# Shaping an antibody interface for a polyhydroxyalkanoic acid system protein

The target is a polyhydroxyalkanoic acid system protein from Gammaproteobacteria. Its binding site spans helices, strands and loops, and mixes hydrophobic side chains with basic ones. The binder is an antibody Fv.

Target sequence: MSQQEQRVATIKISKQHNKPTEEIEELVDDLRNVLEGKYGCSCSRNGDELVIERRGVNGLVKLGDEKVDVDIKLGPMMGMFANQLKPFIEDQLDAHLNED

Starting design: VH: EVQLVESGGGVVQPGGSLRLSCVASGFTFSEYFMNWVRQAPGKGLEWVAFVLVGGNEKYYAESVRGRFTISRDDSKNTVFLQMDSLRPEDTAIYYCAKTDPPKEFTDTPSPMDHWGQGTLVTVSS VL: QSALTQPASVSGSPGQSITISCTGTTSDVGKYDIDSWYQQHPGKAPKAIIFDVSKRLSGISNRFSGSKFGNTASLTISGLQAEDEADYYCAAETIEEAALFGGGTKVTVL

Co-folded model of the target and the binder:
């Protein structure tokens, strides 16, 4: 356990993929359903980006042709929840972007 | 009864150091977030620093980052602010305040619901 | 200077209602979530009066009410009394700070 100065707690994930647009749209729908429903976030789509907003949380998902990049920042009051949120995001990316 | 009592303020030259203390009573100190908030003479409130339960995570306003260090000692019900490289613009009354931590991501936001009476820090040549 | 804008002063007579505004800046990338109000009498520590936009802390008179419309929060004091003469600060939680305070409004009771 480390006593570290925190500037902003950050979830950063980058995952390469070769999935078609339909699978990417399913990922977006699943992310939105849980982020809005369970986590109380507001999600909006801006072209190839999904914007995630909530008091003390700002997130951006870039939906690239061959990779998805997630960058979620959590402010001082919310940073303690990064360890809860990160595995959910990783599981959603893995479920849609991994090939078996 | 919740009480917060700050101490350690004083007069110091620019570039100097001071250590502030805030002793808490009337609540289970280890279960709460602790803040420092300052107010320059005749000016408004400015949040300075914040330490989470356990003391491992610490947050600072940009104006004090790298110069100030917040810490807590739960066995003594005390939160500290170590202030190094002090500047004239750090002159202020420094308050400590407690915040009820959220239990879940969706919890209602909690204010700084109890404040000490403050300790004055004056940085002048 | 704060990114949360409050009027420098507001005045009213006993028994009247007054409203203090607090407006955050808005841009394509974000806005502030103003959610709380603090009262400070001269020479005293601040005291939280409103949280979560409109909820009063325990012991706070129902003459104090909070609301929000767009990026502007409002504190209304009805039935204005001499003891309401104080400075009032709005606050928001941000990504960078646990609390970003407005510049403060001095309320004068005439």

Binder residues carry H: for the heavy chain or L: for the light chain, and target residues have no prefix. Numbering is sequential along each chain. All structures and binding effects described here come from computation, not experiment.

At the start, CDR-H3 lies against target Tyr39, Arg54 and Phe81, while CDR-H2 meets Pro76, Met77 and the N-terminal segment. The light chain covers Arg55 to Asn58 and reaches Lys73. Each trial modifies the best design so far and is compared with it.

## Trial 1

With H:Glu104Gly/H:Thr106Leu in CDR-H3, the modelled interface deteriorates. Position H:104 only grazes Phe81 with either residue, and leucine rests on Tyr39 as threonine did. L:Asp33 even gains a salt bridge to Arg55, so the contacts do not explain the loss. Glycine may make the loop too flexible.

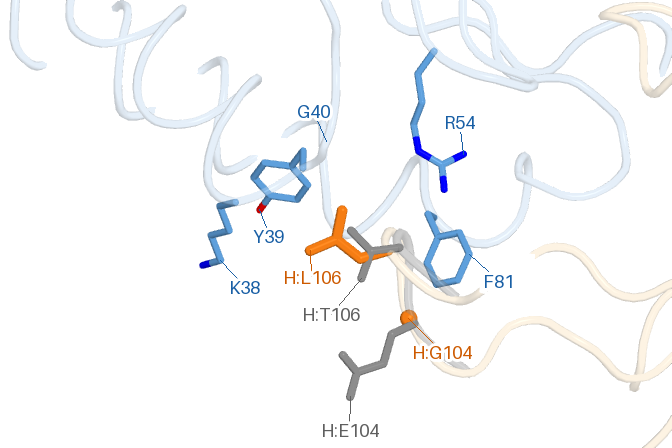
H:Glu104Gly/H:Thr106Leu near Tyr39, Arg54 and Phe81, with old side chains gray, new ones orange and target residues blue. Each close-up shows one of several predicted models, with close polar atoms joined by dashes; a bond that most other predictions lack is treated as absent in the text.

## Trial 2

H:Phe105Pro/H:Thr106Leu leaves the modelled interface essentially unchanged, and the starting design stays. Proline keeps the backbone hydrogen bond to Arg54 and the packing on Tyr39 and Phe81, but gives up phenylalanine's reach to Cys41, Val57 and Met78. Leucine adds Lys38. A stiffer loop and this added contact may offset the missing aromatic ring.

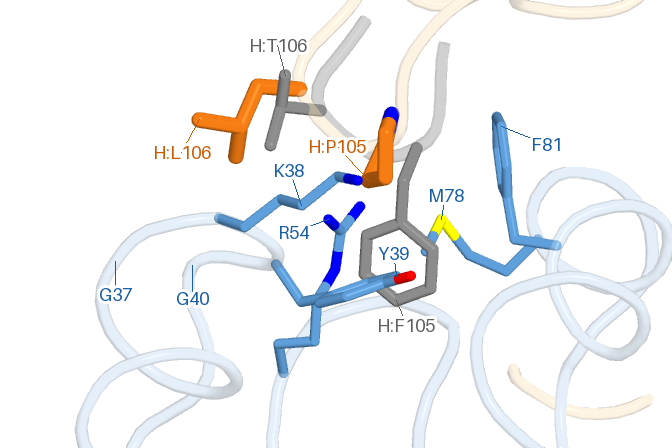
H:Phe105Pro/H:Thr106Leu beside Lys38, Tyr39, Arg54 and Phe81.

## Trial 3

After H:Glu104Ile/H:Asp107Asn, the modelled interface deteriorates sharply. The original CDR-H3 residues only brush Phe81 and Arg54, respectively, and the variant cannot be placed reliably on the target. Both replacements remove a negative charge, which might matter near Arg54 and Arg55, but this is only an inference.

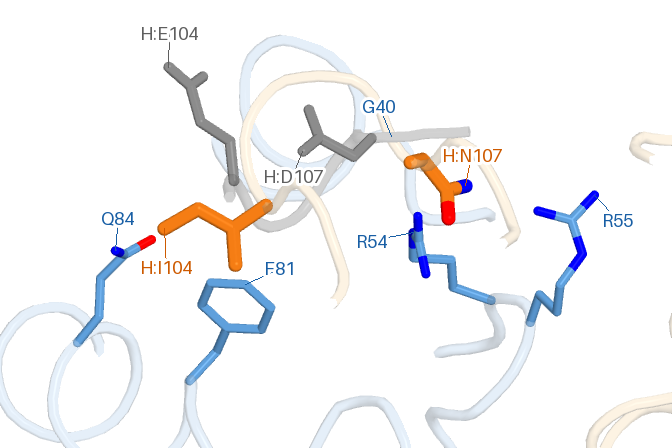
H:Glu104Ile/H:Asp107Asn, laid onto the earlier design's pose, near Arg54, Arg55 and Phe81.

## Trial 4

The pair H:Pro102Asp/L:Glu93Gln makes the modelled interface deteriorate severely. In CDR-H3, aspartate forms a salt bridge with Arg55 and still meets Phe81, but loses proline's contact with Met80. In CDR-L3, glutamine hydrogen-bonds to Arg55 and leaves Gly56. The new polar bonds probably cannot repay placing a charge by a hydrophobic patch, freeing the loop or neutralizing L:93.

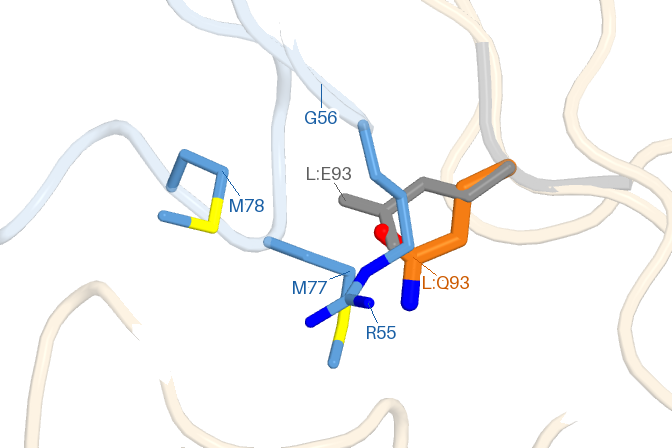
L:Glu93Gln beside Arg55, Gly56 and Met77.

## Trial 5

When H:Phe33Asn/H:Asn56Asp/H:Glu104Met is introduced, the modelled interface deteriorates. CDR-H1 loses the phenylalanine that rested on Met77, and its asparagine merely skims Met80. In CDR-H2, position H:56 loses its backbone hydrogen bond with Gln4, while methionine at H:104 stays marginal to Phe81. The cost cannot be assigned to one replacement.

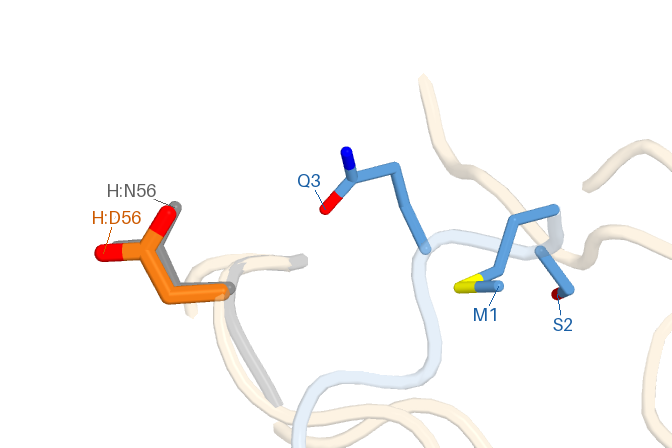
H:Asn56Asp near Met1, Ser2 and Gln3.

## Trial 6

L:Asp52Tyr/L:Ala98Val produces no clear change in the modelled interface and is not kept. Tyrosine in CDR-L2 remains at the fringe of Arg55, like the aspartate before it. Valine in CDR-L3 turns a glancing contact with Pro76 into packing, and L:Ile95 gains Leu74 and Gly75. More contacts need not mean stronger predicted binding.

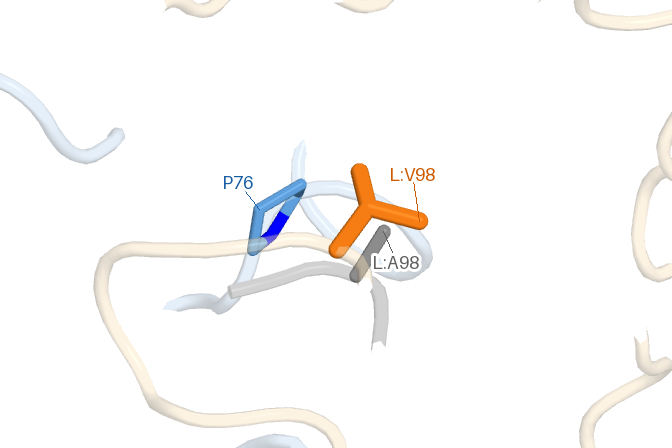
L:Ala98Val next to Pro76.

## Trial 7

Under H:Tyr59Asp/L:Asp33Glu, the modelled interface deteriorates. Aspartate in CDR-H2 retains Pro76 but loses tyrosine's contact with Gln6. The backbone bond from H:Lys58 to Gln6 and the salt bridge from H:Arg65 to Glu5 also disappear. Since either acid at L:33 rests on Arg55, losing the broad tyrosine ring is the likelier cause.

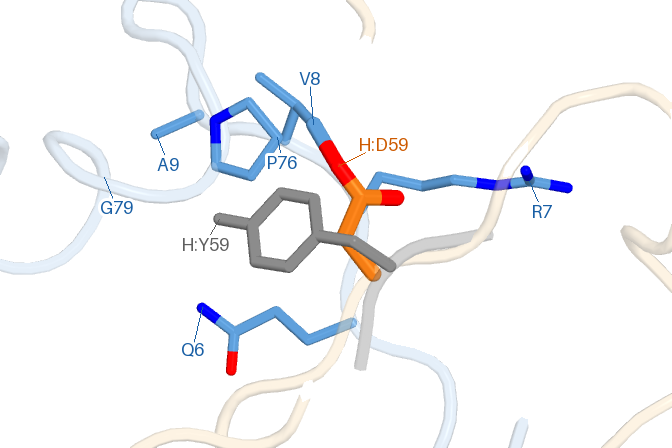
H:Tyr59Asp among Gln6, Val8, Ala9 and Pro76.

## Trial 8

With H:Phe50Val/L:Glu93Asp, the modelled interface improves, and both replacements are carried forward. Valine in CDR-H2 keeps Met77 but releases Pro76. Aspartate in CDR-L3 also keeps Met77, withdrawing from Arg55 and Gly56. Heavy-chain contacts with Glu5 and Gln6 vanish too, so the contacts alone do not explain the gain. Smaller side chains may let the Pro76–Met77 loop settle more comfortably.

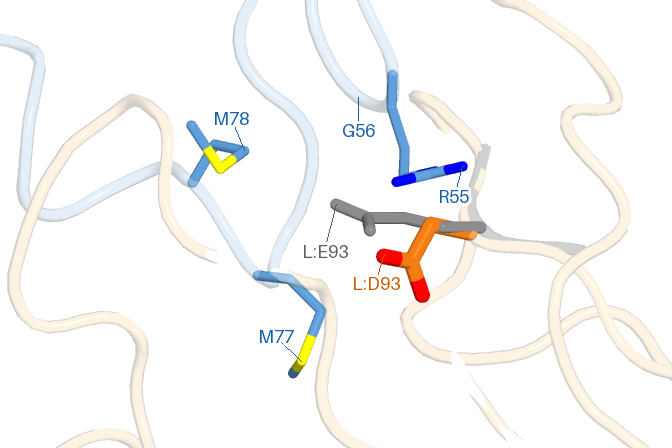
L:Glu93Asp beside Arg55, Gly56 and Met77.

## Trial 9

H:Glu104Asp/L:Val29Ile/L:Asp93Glu leaves the modelled interface about level, so the trial 8 design stands. The restored glutamate at L:93 forms a salt bridge with Arg55, although L:Ala98 loses its packing on Pro76. H:Asp104 only grazes Phe81, and L:Ile29 in CDR-L1 comes just within reach of Glu53. Either acid appears acceptable at L:93 and H:104.

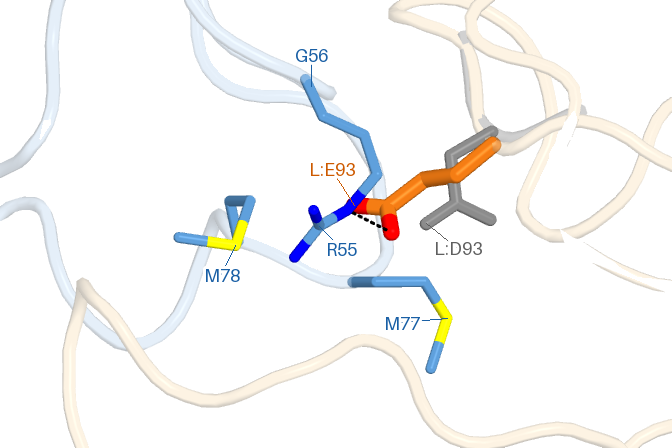
L:Asp93Glu beside Arg55, Gly56 and Met77.

## Trial 10

Following L:Gly30Lys/L:Ala98Thr, the modelled interface deteriorates. Lysine in CDR-L1 makes only faint contact with Ser42 and Glu53, where glycine had none. Threonine trades alanine's packing on Pro76 for Met77, which H:Thr99 and H:Pro102 now meet as well. A polar group may suit this hydrophobic loop poorly, or the lysine may disturb CDR-L1.

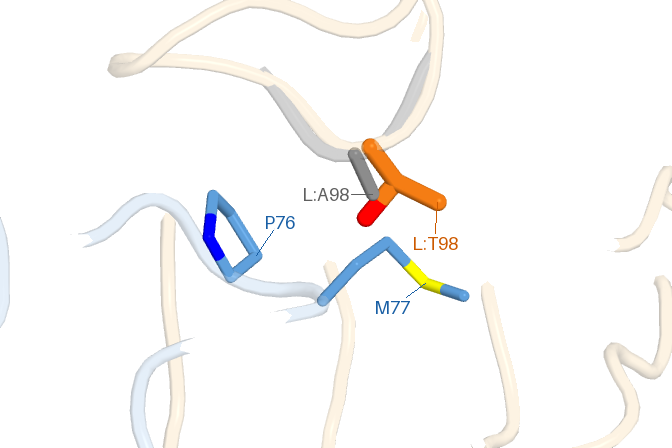
L:Ala98Thr against Pro76 and Met77.

## Trial 11

The combination H:Lys103Pro/H:Glu104Tyr/L:Asp52Tyr causes the modelled interface to deteriorate. Both CDR-H3 positions remain peripheral to Phe81. In the best design so far, L:Asp52 forms a salt bridge with Arg55, and tyrosine abolishes it without making any lasting contact. This plausibly contributes, as may the loss of another acid at H:104.

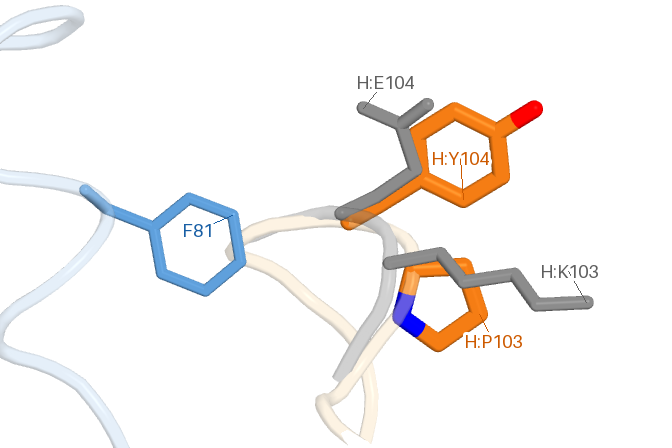
H:Lys103Pro/H:Glu104Tyr near Phe81.

## Trial 12

On introducing H:Phe33Asn/H:Glu57Tyr/H:Thr106Leu, the modelled interface improves, and this becomes the best design so far. Glutamate at H:57 in CDR-H2 only skimmed Gly79 and Met80, whereas tyrosine packs against Val8 and Ala9. H:Leu52 gains Pro76 and Gly79, and H:Lys58 bonds to the backbone of Arg7, although the salt bridge from H:Glu62 to Arg7 is lost.

Asparagine at H:33 gives up packing on Met77 and Met80, and leucine at H:106 retains Tyr39. An aromatic ring on a small nonpolar patch is an attractive explanation, but the tyrosine is not tested alone.

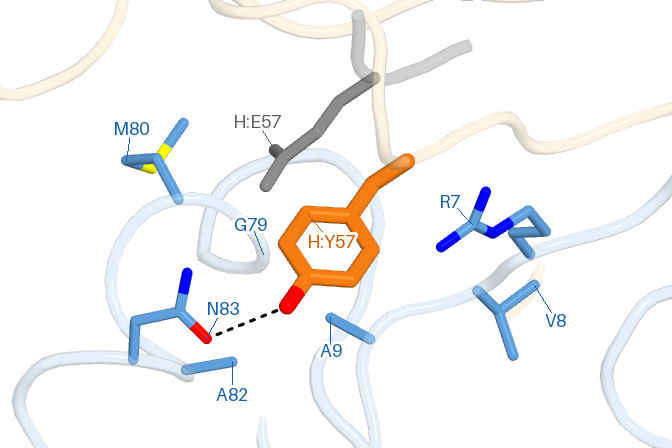
H:Glu57Tyr among Val8, Ala9, Gly79, Ala82 and Asn83.

## Trial 13

H:Phe105Pro/L:Glu96Asp improves the modelled interface, and both replacements are retained. Proline loses Met78 and gains Lys38, while preserving Tyr39, Phe81 and the backbone bond to Arg54. In CDR-L3, glutamate only brushed Pro76, but the shorter aspartate forms a salt bridge with Lys73. Since proline gave no net gain alongside H:Leu106 in trial 2, the bridge may be the main contribution, though the backgrounds differ.

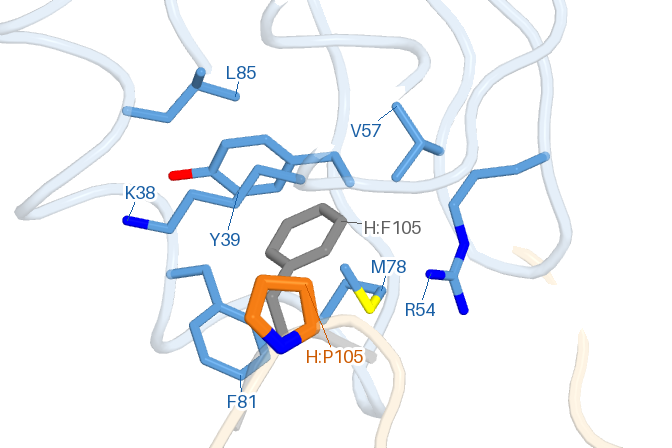
H:Phe105Pro among Lys38, Tyr39, Arg54, Met78 and Phe81.

## Trial 14

With L:Ile95Lys/L:Asp96Tyr in CDR-L3, the modelled interface deteriorates. Isoleucine lay across Gly56 to Asn58 and Lys73 to Gly75, but lysine keeps only Asn58. Tyrosine breaks the salt bridge and hardly reaches Lys73 or Pro76. The pair removes hydrophobic packing and swaps a negative charge for a positive one near Lys73, and both effects probably count.

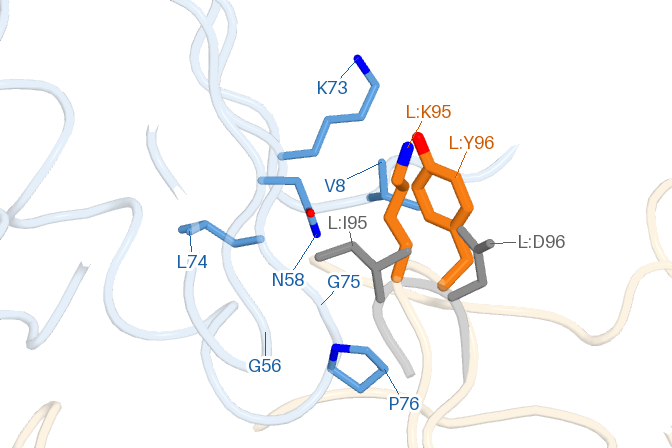
L:Ile95Lys/L:Asp96Tyr near Gly56, Asn58, Lys73 and Pro76.

## Trial 15

After H:Val50Leu/H:Pro105Gly, the modelled interface deteriorates greatly. Leucine rests on Pro76, as valine does by this stage. Glycine keeps the backbone bond to Arg54 but loses the packing on Lys38, Tyr39 and Phe81, while H:Tyr59 and L:Ile95 both leave Leu74. Position H:105 seems to need a nonpolar body, which phenylalanine and proline both supply, although leucine may share the blame.

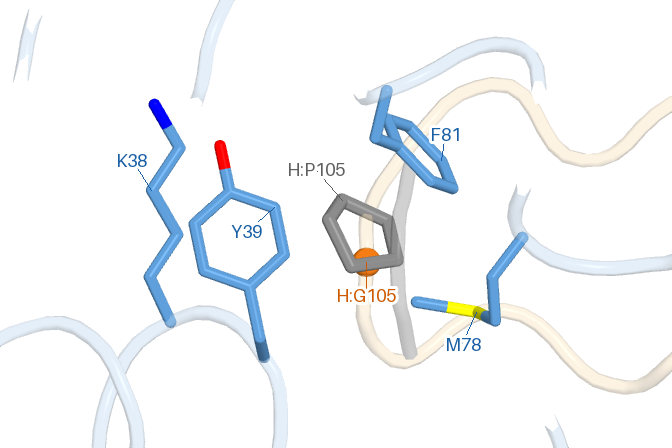
H:Pro105Gly beside Lys38, Tyr39 and Phe81.

## Trial 16

H:Tyr57Phe/L:Thr94Gly makes the modelled interface deteriorate. Phenylalanine still covers Val8 and Ala9, but exchanges Ala82 for Gly79 and lacks the hydroxyl for tyrosine's hydrogen bond to Asn83. Position L:94 stays marginal to Gly75 and Pro76, yet neighbouring L:Ile95 loses Gly75. The missing bond and a looser CDR-L3 are both plausible causes.

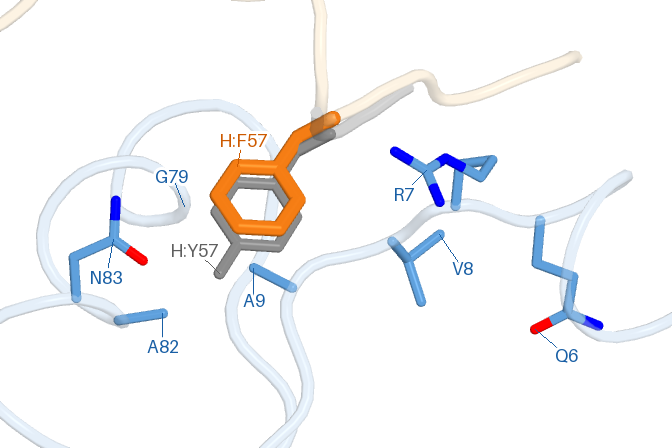
H:Tyr57Phe among Val8, Ala9, Gly79, Ala82 and Asn83.

## The resulting design

The best design overall is that of trial 13. It carries H:Phe33Asn/H:Phe50Val/H:Glu57Tyr/H:Phe105Pro/H:Thr106Leu/L:Glu93Asp/L:Glu96Asp. Its modelled interface is far better than the starting one and is predicted with confidence.

Final design: VH: EVQLVESGGGVVQPGGSLRLSCVASGFTFSEYNMNWVRQAPGKGLEWVAVVLVGGNYKYYAESVRGRFTISRDDSKNTVFLQMDSLRPEDTAIYYCAKTDPPKEPLDTPSPMDHWGQGTLVTVSS VL: QSALTQPASVSGSPGQSITISCTGTTSDVGKYDIDSWYQQHPGKAPKAIIFDVSKRLSGISNRFSGSKFGNTASLTISGLQAEDEADYYCAADTIDEAALFGGGTKVTVL

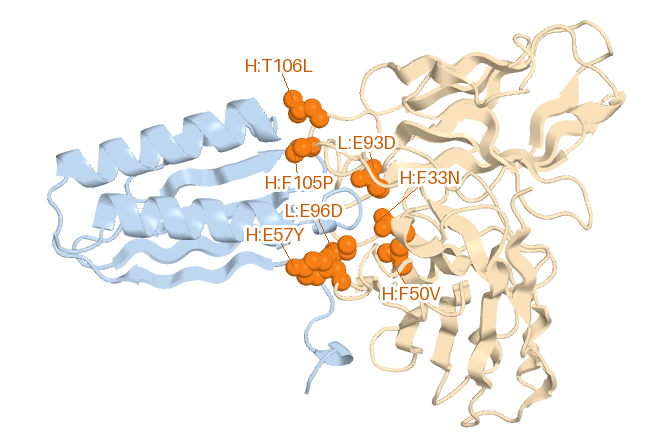
The final complex, with the target pale blue, the binder pale orange and side chains that differ from the start as orange spheres.

## What this target asks of a binder

The predictions favor compact nonpolar residues around Pro76, supplied by H:Val50, H:Leu52 and L:Ala98, with L:Ile95 spanning the neighbouring strands. They also favor tyrosines that both pack and hydrogen-bond. H:Tyr57 links Val8 and Ala9 to Asn83, while H:Tyr59 covers Pro76 and bonds to the backbone of Ala9, Leu74 and Gly75.

In CDR-H3, prolines at H:101, H:102 and H:105, together with H:Leu106, cover Met80, Phe81 and Tyr39, and the backbone of H:105 holds Arg54. The target's basic residues are best met by acids: L:Asp35 and L:Asp93 form salt bridges with Arg55, and L:Asp96 with Lys73.

Because replacements come in combinations, the warnings are inferences. The predictions discourage glycine at H:105, charges at the packing positions H:59, H:102 and L:95, and removal of the acid at H:104, L:93 or L:96. Larger side chains at the fringe of the site offer little predicted benefit.